The target is 5-hydroxyisourate hydrolase from Gammaproteobacteria.

Target sequence: MKIKQALFISLLACSASVFAADTPAKNPLSVHVLNQQTGTPSEGIKVTLDKQEGAKWVKLGEGLTNVDGRISALYPAGKDIEPGNYKVTFETGEYYKAHNQETFFVDVPVVIHVSKSGEHYHVPLLLSPYGYSTYRGS

Starting minibinder sequence: SSGKEHTEEDAERMKERLRRQLEDPTAEEEEFFAKNPESRAGMRRFLEMLENGEFSFEFLKDFFNA

Predicted complex (target, then binder):
């Protein structure tokens, strides 16, 4: 009985914190992919996220770009991003293979440095089979 | 800093790269265009849309920053 009521109170407290703290914060890490040759979204690209822990990369998540070419929530849900180095890997080689296109790049890794928690980070990618551009977001 | 100045600079860099690829393609880019002629025409239209302001500032701001 008391454990069930404590769990209810915890859930309500979490809900109250969300309501009391303004609108829910955006996920701290997003990506957006456009086709360089058309300016249209690149849907269906798998993107993985790793965080550097010492000498190794630890996978935190993955997603698939939607019809707008976006992954709005690449970071684990409900957490602020921790400072550190992150690798965002666009699995473009498999994407082009699935579209019967050849590409020079196996994958497109973008390594970013996160200096502050509580902020939103964004990685845009302008993509073609033979080149890409990325830009500093936010 | 505001995102406006960076967005405009990034948009200009994007246009410059597209112009270079259309006007002075690398050997790999020429081979790609030869195999995919619609892509060259599409890329020219994309550059034209950027130059004519057919993409809103908010669309570009969202691409580069959000």
């Amino acid at each position: 009985m008391k454990i069930k009521q404590a769990l209810f109170i915890s859930l309500l407290a979490c809900s109250a914190s969300v309501f009391a703290a303004d609108t829910p914060a955006k996920n701290p890490l997003s990506v957006h992919v456009l086709n360089q040759q058309t300016g249209t979204p690149s849907e269906g690209i798998k993107v993985t996220l790793d965080k550097q822990e010492g000498a190794k990369w630890v996978k935190l998540g993955e997603g698939l770009t939607n019809v707008d070419g976006r992954i709005s929530a690449l970071y684990p849900a409900g957490k602020d991003i921790e400072p550190g180095n992150y690798k965002v890997t666009f699995e473009t080689g498999e994407y082009y293979k699935a579209h019967n296109q050849e590409t020079f790049f196996v994958d497109v890794p973008v390594v970013i440095h996160v200096s502050k928690s509580g902020e939103h980070y964004h990685v845009p990618l302008l993509l073609s089979p033979y080149g890409y551009s990325t830009y500093r977001g936010s | 800093s505001s995102g406006k100045e960076h967005t405009e600079e990034d948009a200009e860099r994007m246009k410059e790269r597209l112009r270079r690829q259309l006007e002075d393609p690398t050997a790999e880019e020429e081979e790609f265009f030869a195999k995919n002629p619609e892509s060259r025409a599409g890329m020219r239209r994309f550059l034209e849309m950027l130059e004519n302001g057919e993409f809103s500032f908010e669309f570009l701001k969202d691409f580069f920053n959000a």

All structures, and all gains and losses in binding, are computational estimates rather than measurements.

## Trial 1: A66G

The binder's terminal A66 hydrogen-bonded through its backbone to target R70 and H122. A66G was predicted to be highly beneficial for binding and was kept. The glycine backbone bonded to target K26 and H122, while binder S39 and F63 gained contacts with target Q37 and Y135, respectively. Glycine's flexibility may have let the terminus settle better.

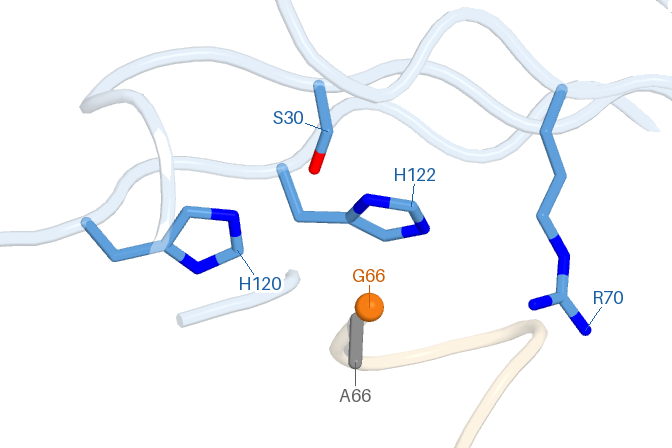
A66G near target S30, R70, H120 and H122, with the old side chain gray, the new one orange and target residues blue. Dashes in these pictures mark polar contacts in a single prediction; only those that persist from model to model count as bonds in the text.

## Trial 2: R13Y

R13, in the binder's helix 1, grazed target Y135. With R13Y, predicted affinity declined from the best design so far. The tyrosine did rest against Y135, so the contacts do not explain the loss.

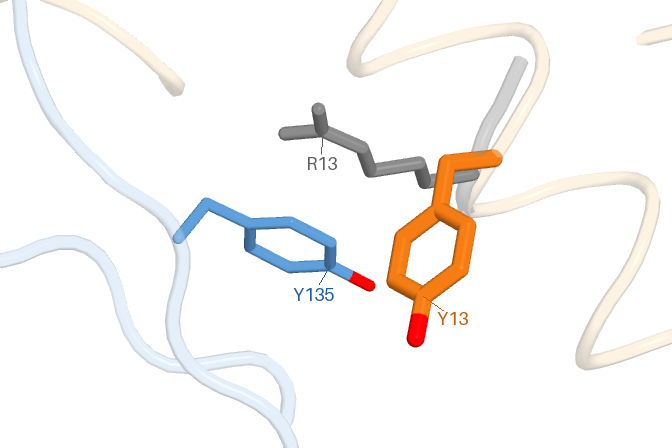
R13Y beside target Y135.

## Trial 3: D10S/F33Y

Binder D10 in helix 1 lay against target Y135, and F33 in helix 2 against target Y130. Owing to D10S/F33Y, the modelled complex weakened. The serine only brushed Y135, and the new tyrosine had no lasting target contact. Either loss of packing could have been responsible.

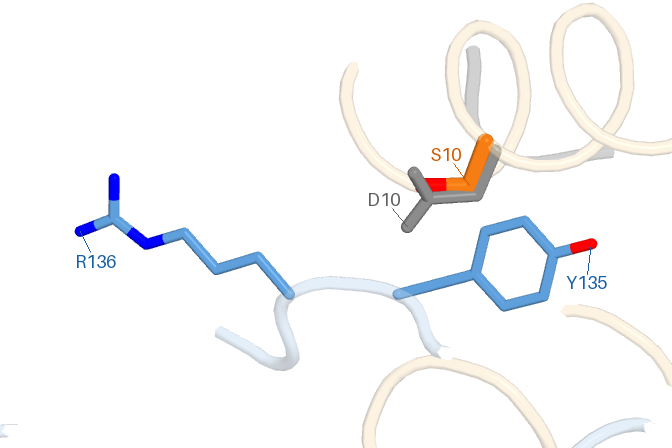
D10S near target Y135 and R136.

## Trial 4: G3S/D10L

In helix 1, binder G3 had no stable partner, while D10 touched target Y135. G3S/D10L boosted predicted binding, and both mutations were carried forward. The serine hydrogen-bonded to target S138 and the leucine lay against Y135, although binder F46 lost target L126. Leucine plausibly suited the aromatic ring better than a carboxylate did, but the new bond may also have helped.

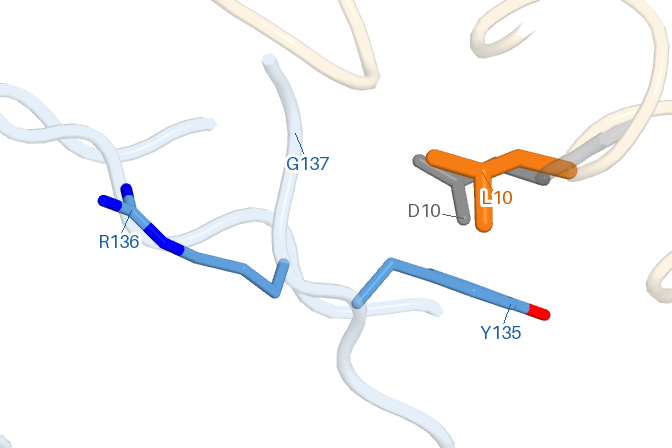
D10L near target Y135, R136 and G137.

## Trial 5: L18A

Binder L18, in helix 1, rested against target Q36. Bearing L18A, the binder was expected to bind less strongly. Alanine scarcely reached Q36, and binder S39 and M43 lost their hold on target Q37, including a backbone hydrogen bond. New contacts with target L126 and G39 did not compensate, suggesting that leucine's bulk helped seat this target loop.

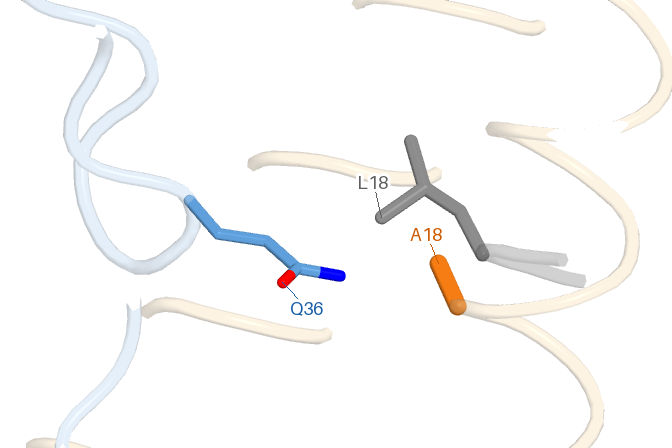
L18A beside target Q36.

## Trial 6: E28M/F46S

Binder E28 in helix 2 made no persistent contact, whereas F46 in helix 3 covered target T38 and G39. The E28M/F46S variant looked, in the predictions, like a far worse binder than the best design so far. It could not be placed reliably on the target. Losing the ring is a plausible cause, though the mutations were not separated.

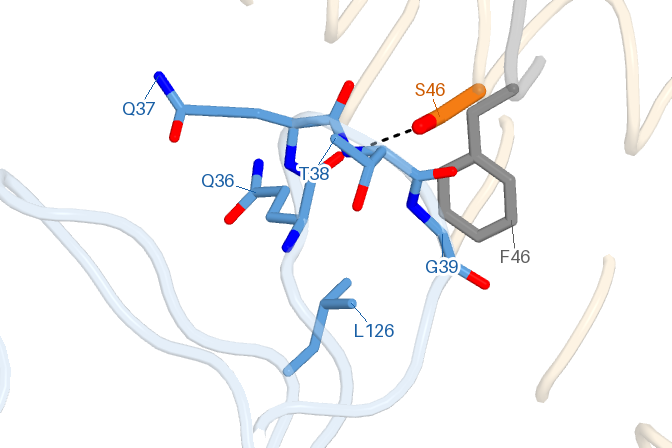
F46S near target Q36, Q37, T38, G39 and L126.

## Trial 7: L18F/F59I

Binder L18 contacted target Q36, and F59 in helix 4 sat against target L34, on a strand. L18F/F59I was predicted to be severely detrimental to binding. The binder's position became uncertain, so new contacts could not be read. Crowding at position 18 or a gap at 59 might each have spoiled the fit.

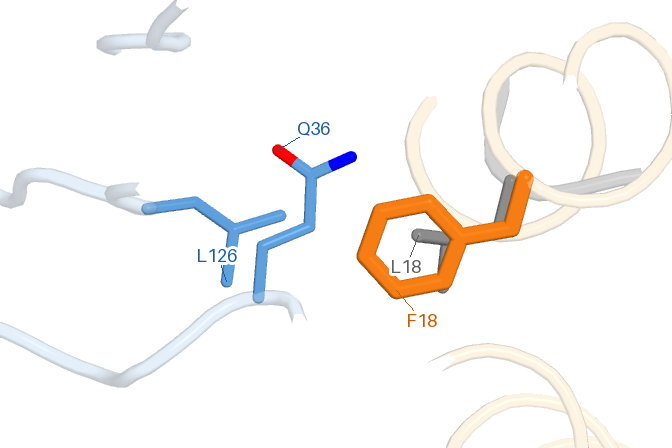
L18F near target Q36 and L126, with the variant laid onto the earlier design's pose.

## Trial 8: E29L/F33L

In helix 2, binder E29 leaned on target Y130, which binder F33 now only skimmed. Computed affinity fell with E29L/F33L. Neither leucine kept a consistent target contact, so the added hydrophobicity apparently could not replace the lost packing.

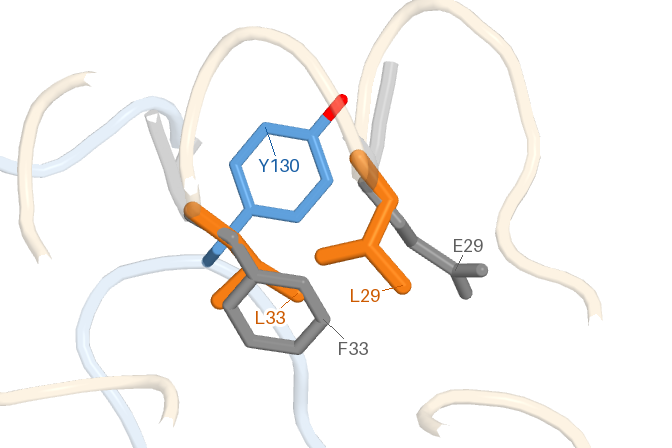
E29L/F33L near target Y130, with the old binder laid onto the new pose.

## Trial 9: Q21M

Binder Q21, in helix 1, hydrogen-bonded to target Q36. Q21M weakened the predicted complex. Methionine still lay against Q36, and binder S39 gained a hydrogen bond to target Q37. A similarly sized side chain without the amide was probably a poorer match for this polar site.

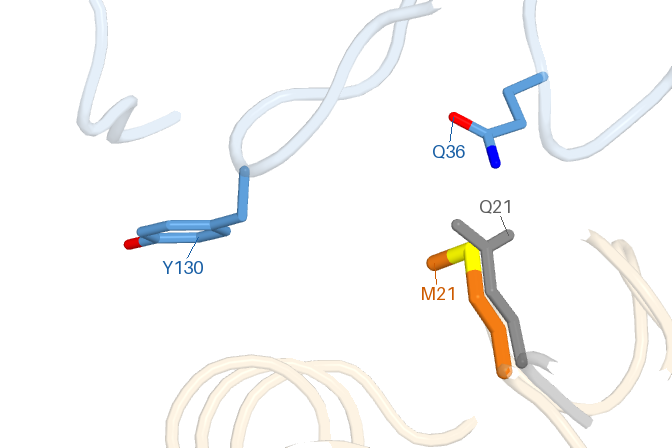
Q21M near target Q36 and Y130.

## Trial 10: Q21H

The same glutamine, bonded to target Q36, was next replaced with histidine. In this binder, Q21H reduced predicted binding. Histidine hardly reached Q36, and binder E29 lost target Y130, though binder F46 regained target L126. Polarity alone seemed insufficient; glutamine's reach and geometry probably mattered too.

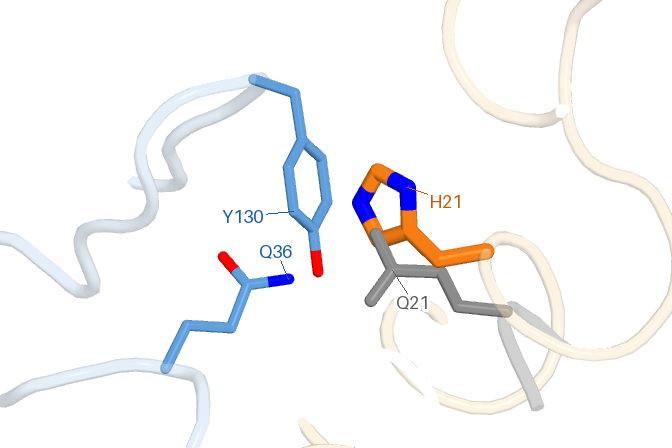
Q21H near target Q36 and Y130.

## Trial 11: L10E

Binder L10 sat against target Y135. With L10E, the binder was predicted to hold the target less strongly. Glutamate kept that contact, and binder H6 and F46 gained others, but binder S3, R17 and N65 lost contacts with target S138, S133 and G137, respectively. This single mutation supported a preference for a hydrophobic side chain over an acidic one here.

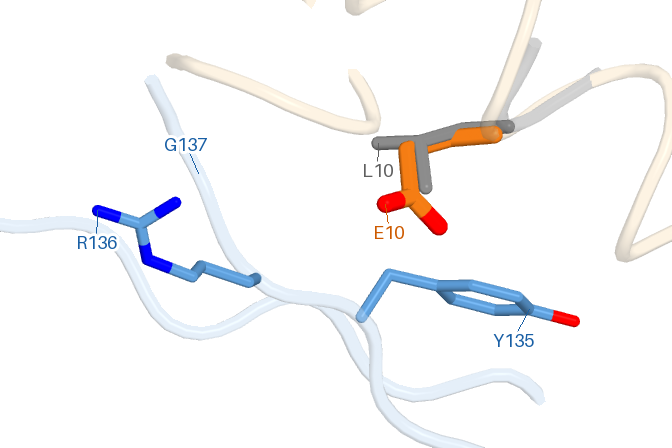
L10E near target Y135, R136 and G137.

## Trial 12: R17T

Binder R17, in helix 1, hydrogen-bonded to target S133. The R17T variant was modelled as a better binder and became the best design so far. Threonine only grazed target Q36 and S133, but binder Q21 gained a hydrogen bond to target Y130. Removing the long, positive side chain may have let its neighbors fit better.

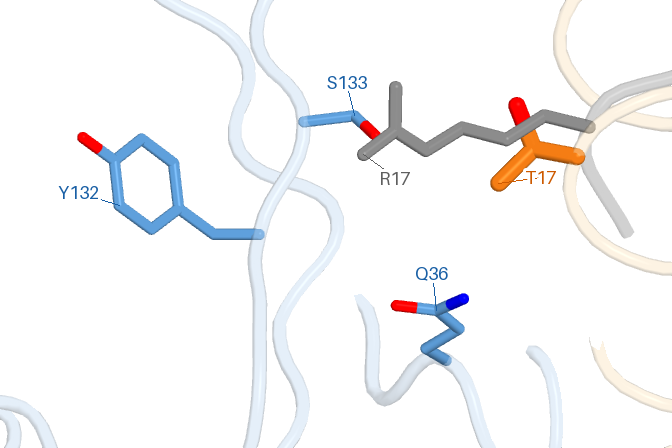
R17T near target Q36, Y132 and S133.

## Trial 13: F46H/D62E

Binder F46 covered target Q36, T38 and G39, while D62 in helix 4 formed a salt bridge with target R70. F46H/D62E was predicted to be very harmful to binding. Glutamate kept the bridge, and histidine stayed on the loop and bonded to Q36's backbone, but binder Q21 lost its bond to target Y130. Burying a more polar ring may have been costly, although D62E could have contributed.

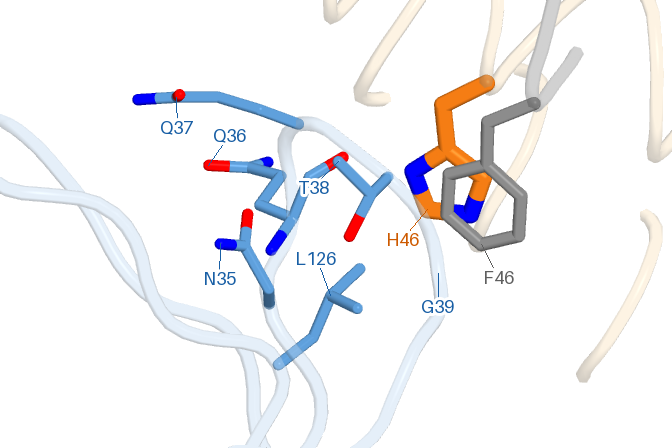
F46H near target N35 through G39 and L126.

## Trial 14: F55M/N65Q

F55, in a binder loop, brushed target G39, and N65 in helix 4 hydrogen-bonded to target S138. Predicted affinity improved with F55M/N65Q, and both were carried forward. Methionine remained marginal at G39. The glutamine and binder H6 bonded to the backbone of target G137, while binder S3 and H6 let go of S138. This exchange of contacts did not reveal which mutation helped.

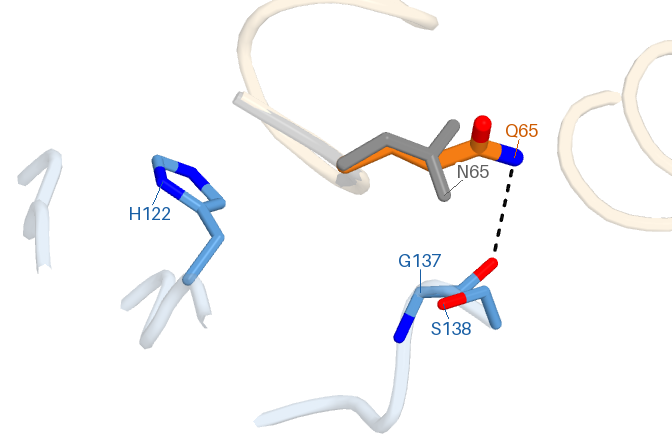
N65Q near target H122, G137 and S138.

## Trial 15: Q21I/F59I

Binder Q21 bonded to target Q36 and Y130, and binder F59 touched target L34. Owing to Q21I/F59I, the computed complex weakened greatly. No dependable binding arrangement emerged. Isoleucine cannot make glutamine's side-chain hydrogen bonds, and F59I had also appeared in trial 7, but neither mutation was tested alone.

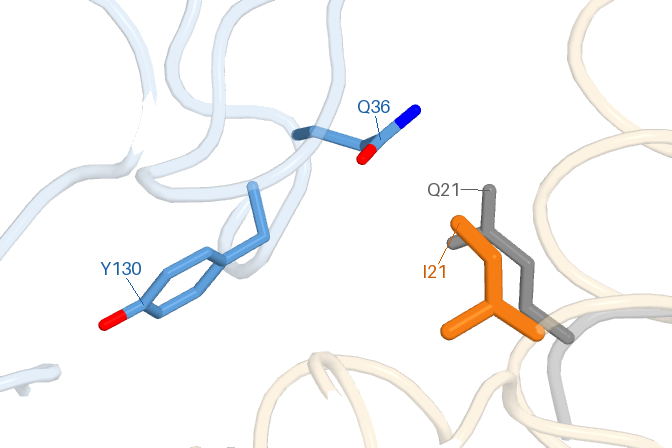
Q21I near target Q36 and Y130.

## Trial 16: F46Y/Q65E

Binder F46 nestled against target Q36, T38, G39 and L126, while binder Q65 bonded to target G137. F46Y/Q65E sharply reduced predicted binding. The model was too uncertain to show new contacts. The added hydroxyl may have fitted poorly, or the added negative charge may have been unwelcome near the target's C-terminus.

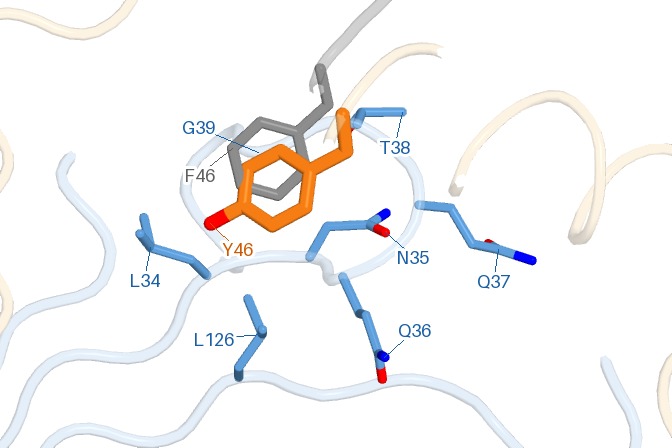
F46Y near target L34 through G39 and L126.

## Trial 17: F32L

Binder F32, in helix 2, spanned target Q37, P129 and Y130. Bearing F32L, the binder was expected to bind much less strongly. Leucine retained only Y130, and binder Q21 lost its bond to that tyrosine, though binder S39 gained one to Q37. The broad phenyl ring probably bridged two target loops in a way leucine could not.

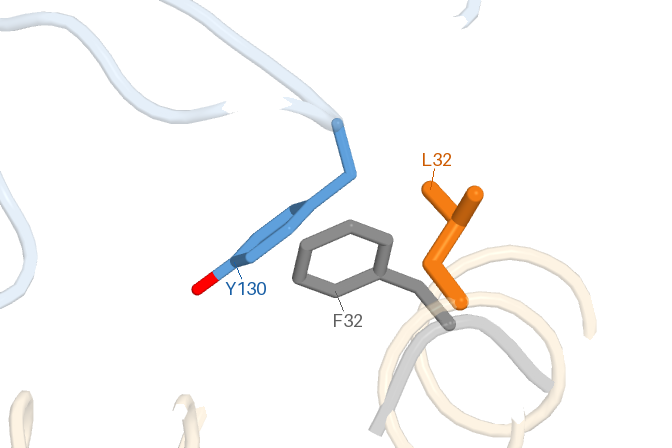
F32L beside target Y130, with the old binder laid onto the new pose.

## Trial 18: T17E/Q65N

Binder T17 now had no regular partner, and Q65 bonded to the backbone of target G137. The T17E/Q65N variant looked like a better binder in the predictions, and both mutations were kept. Glutamate lightly touched target Q36, which lost its bond to binder Q21. The restored asparagine bonded to the backbone of target S138, and binder S3 and H6 returned to that serine. Either this network or the new charge may have helped.

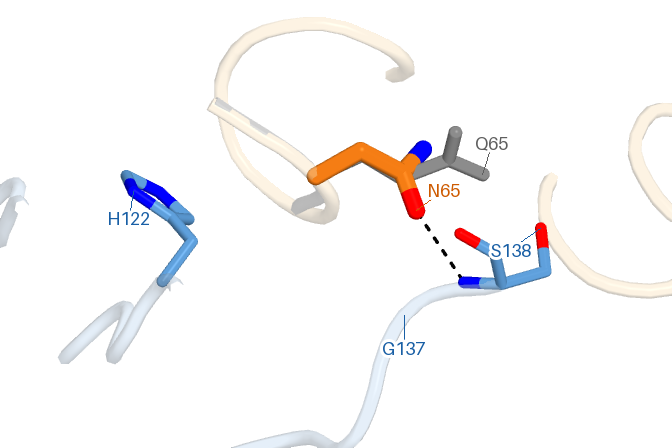
Q65N near target H122, G137 and S138.

## Trial 19: M43L/N65H

Binder M43, in helix 3, lay against target Q36 and Q37, with a backbone-to-backbone hydrogen bond to the latter; binder N65 bonded to target S138. M43L/N65H was predicted to be detrimental to binding. Leucine kept only Q36, histidine rested on target G137, and binder S3 lost S138. These losses presumably outweighed contacts gained by binder M14, Q21 and F33.

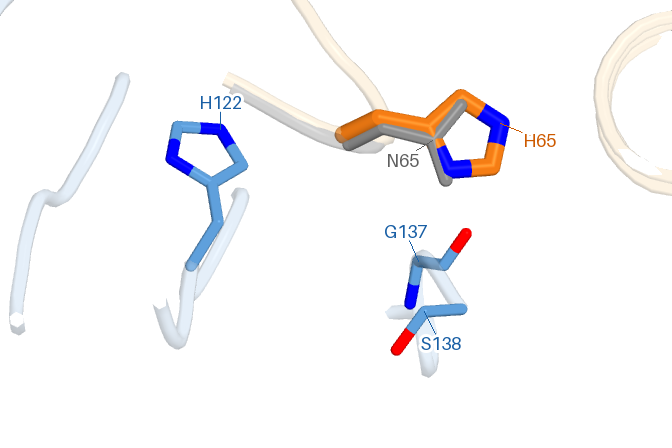
N65H near target H122, G137 and S138.

## What this target wants

The best design came from trial 18. It carried G3S/D10L/R17E/F55M/A66G and was predicted to bind far better than the start.

Final sequence: SSSKEHTEELAERMKEELRRQLEDPTAEEEEFFAKNPESRAGMRRFLEMLENGEMSFEFLKDFFNG

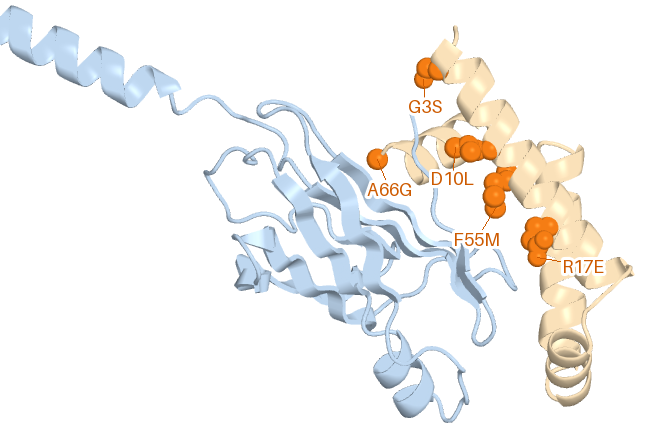
The final complex, with the target pale blue, the binder pale orange and side chains that differ from the start as orange spheres.

The predictions favored phenylalanine at binder position 32, spanning target Q37, P129 and Y130. They also favored keeping binder F46 against the target's Q36–G39 loop and F59 against target L34, though these were changed only alongside other mutations. Binder F63, lying across the target's strands, and F64, on target Y135, were never varied.

Around this core, the predictions favored leucine at binder positions 10 and 18, against target Y135 and Q36, glutamine at 21 for hydrogen bonding, and glycine at 66. Threonine was preferred to arginine at 17, where the best design had glutamate. Support for binder S3 and N65 near target S138, E29 on target Y130 and M43 on target Q37 came only from paired mutations.

The changes to avoid, by these predictions, were shrinking the core rings or making them polar, shortening binder L18, putting an acid at position 10 and giving up the amide at 21.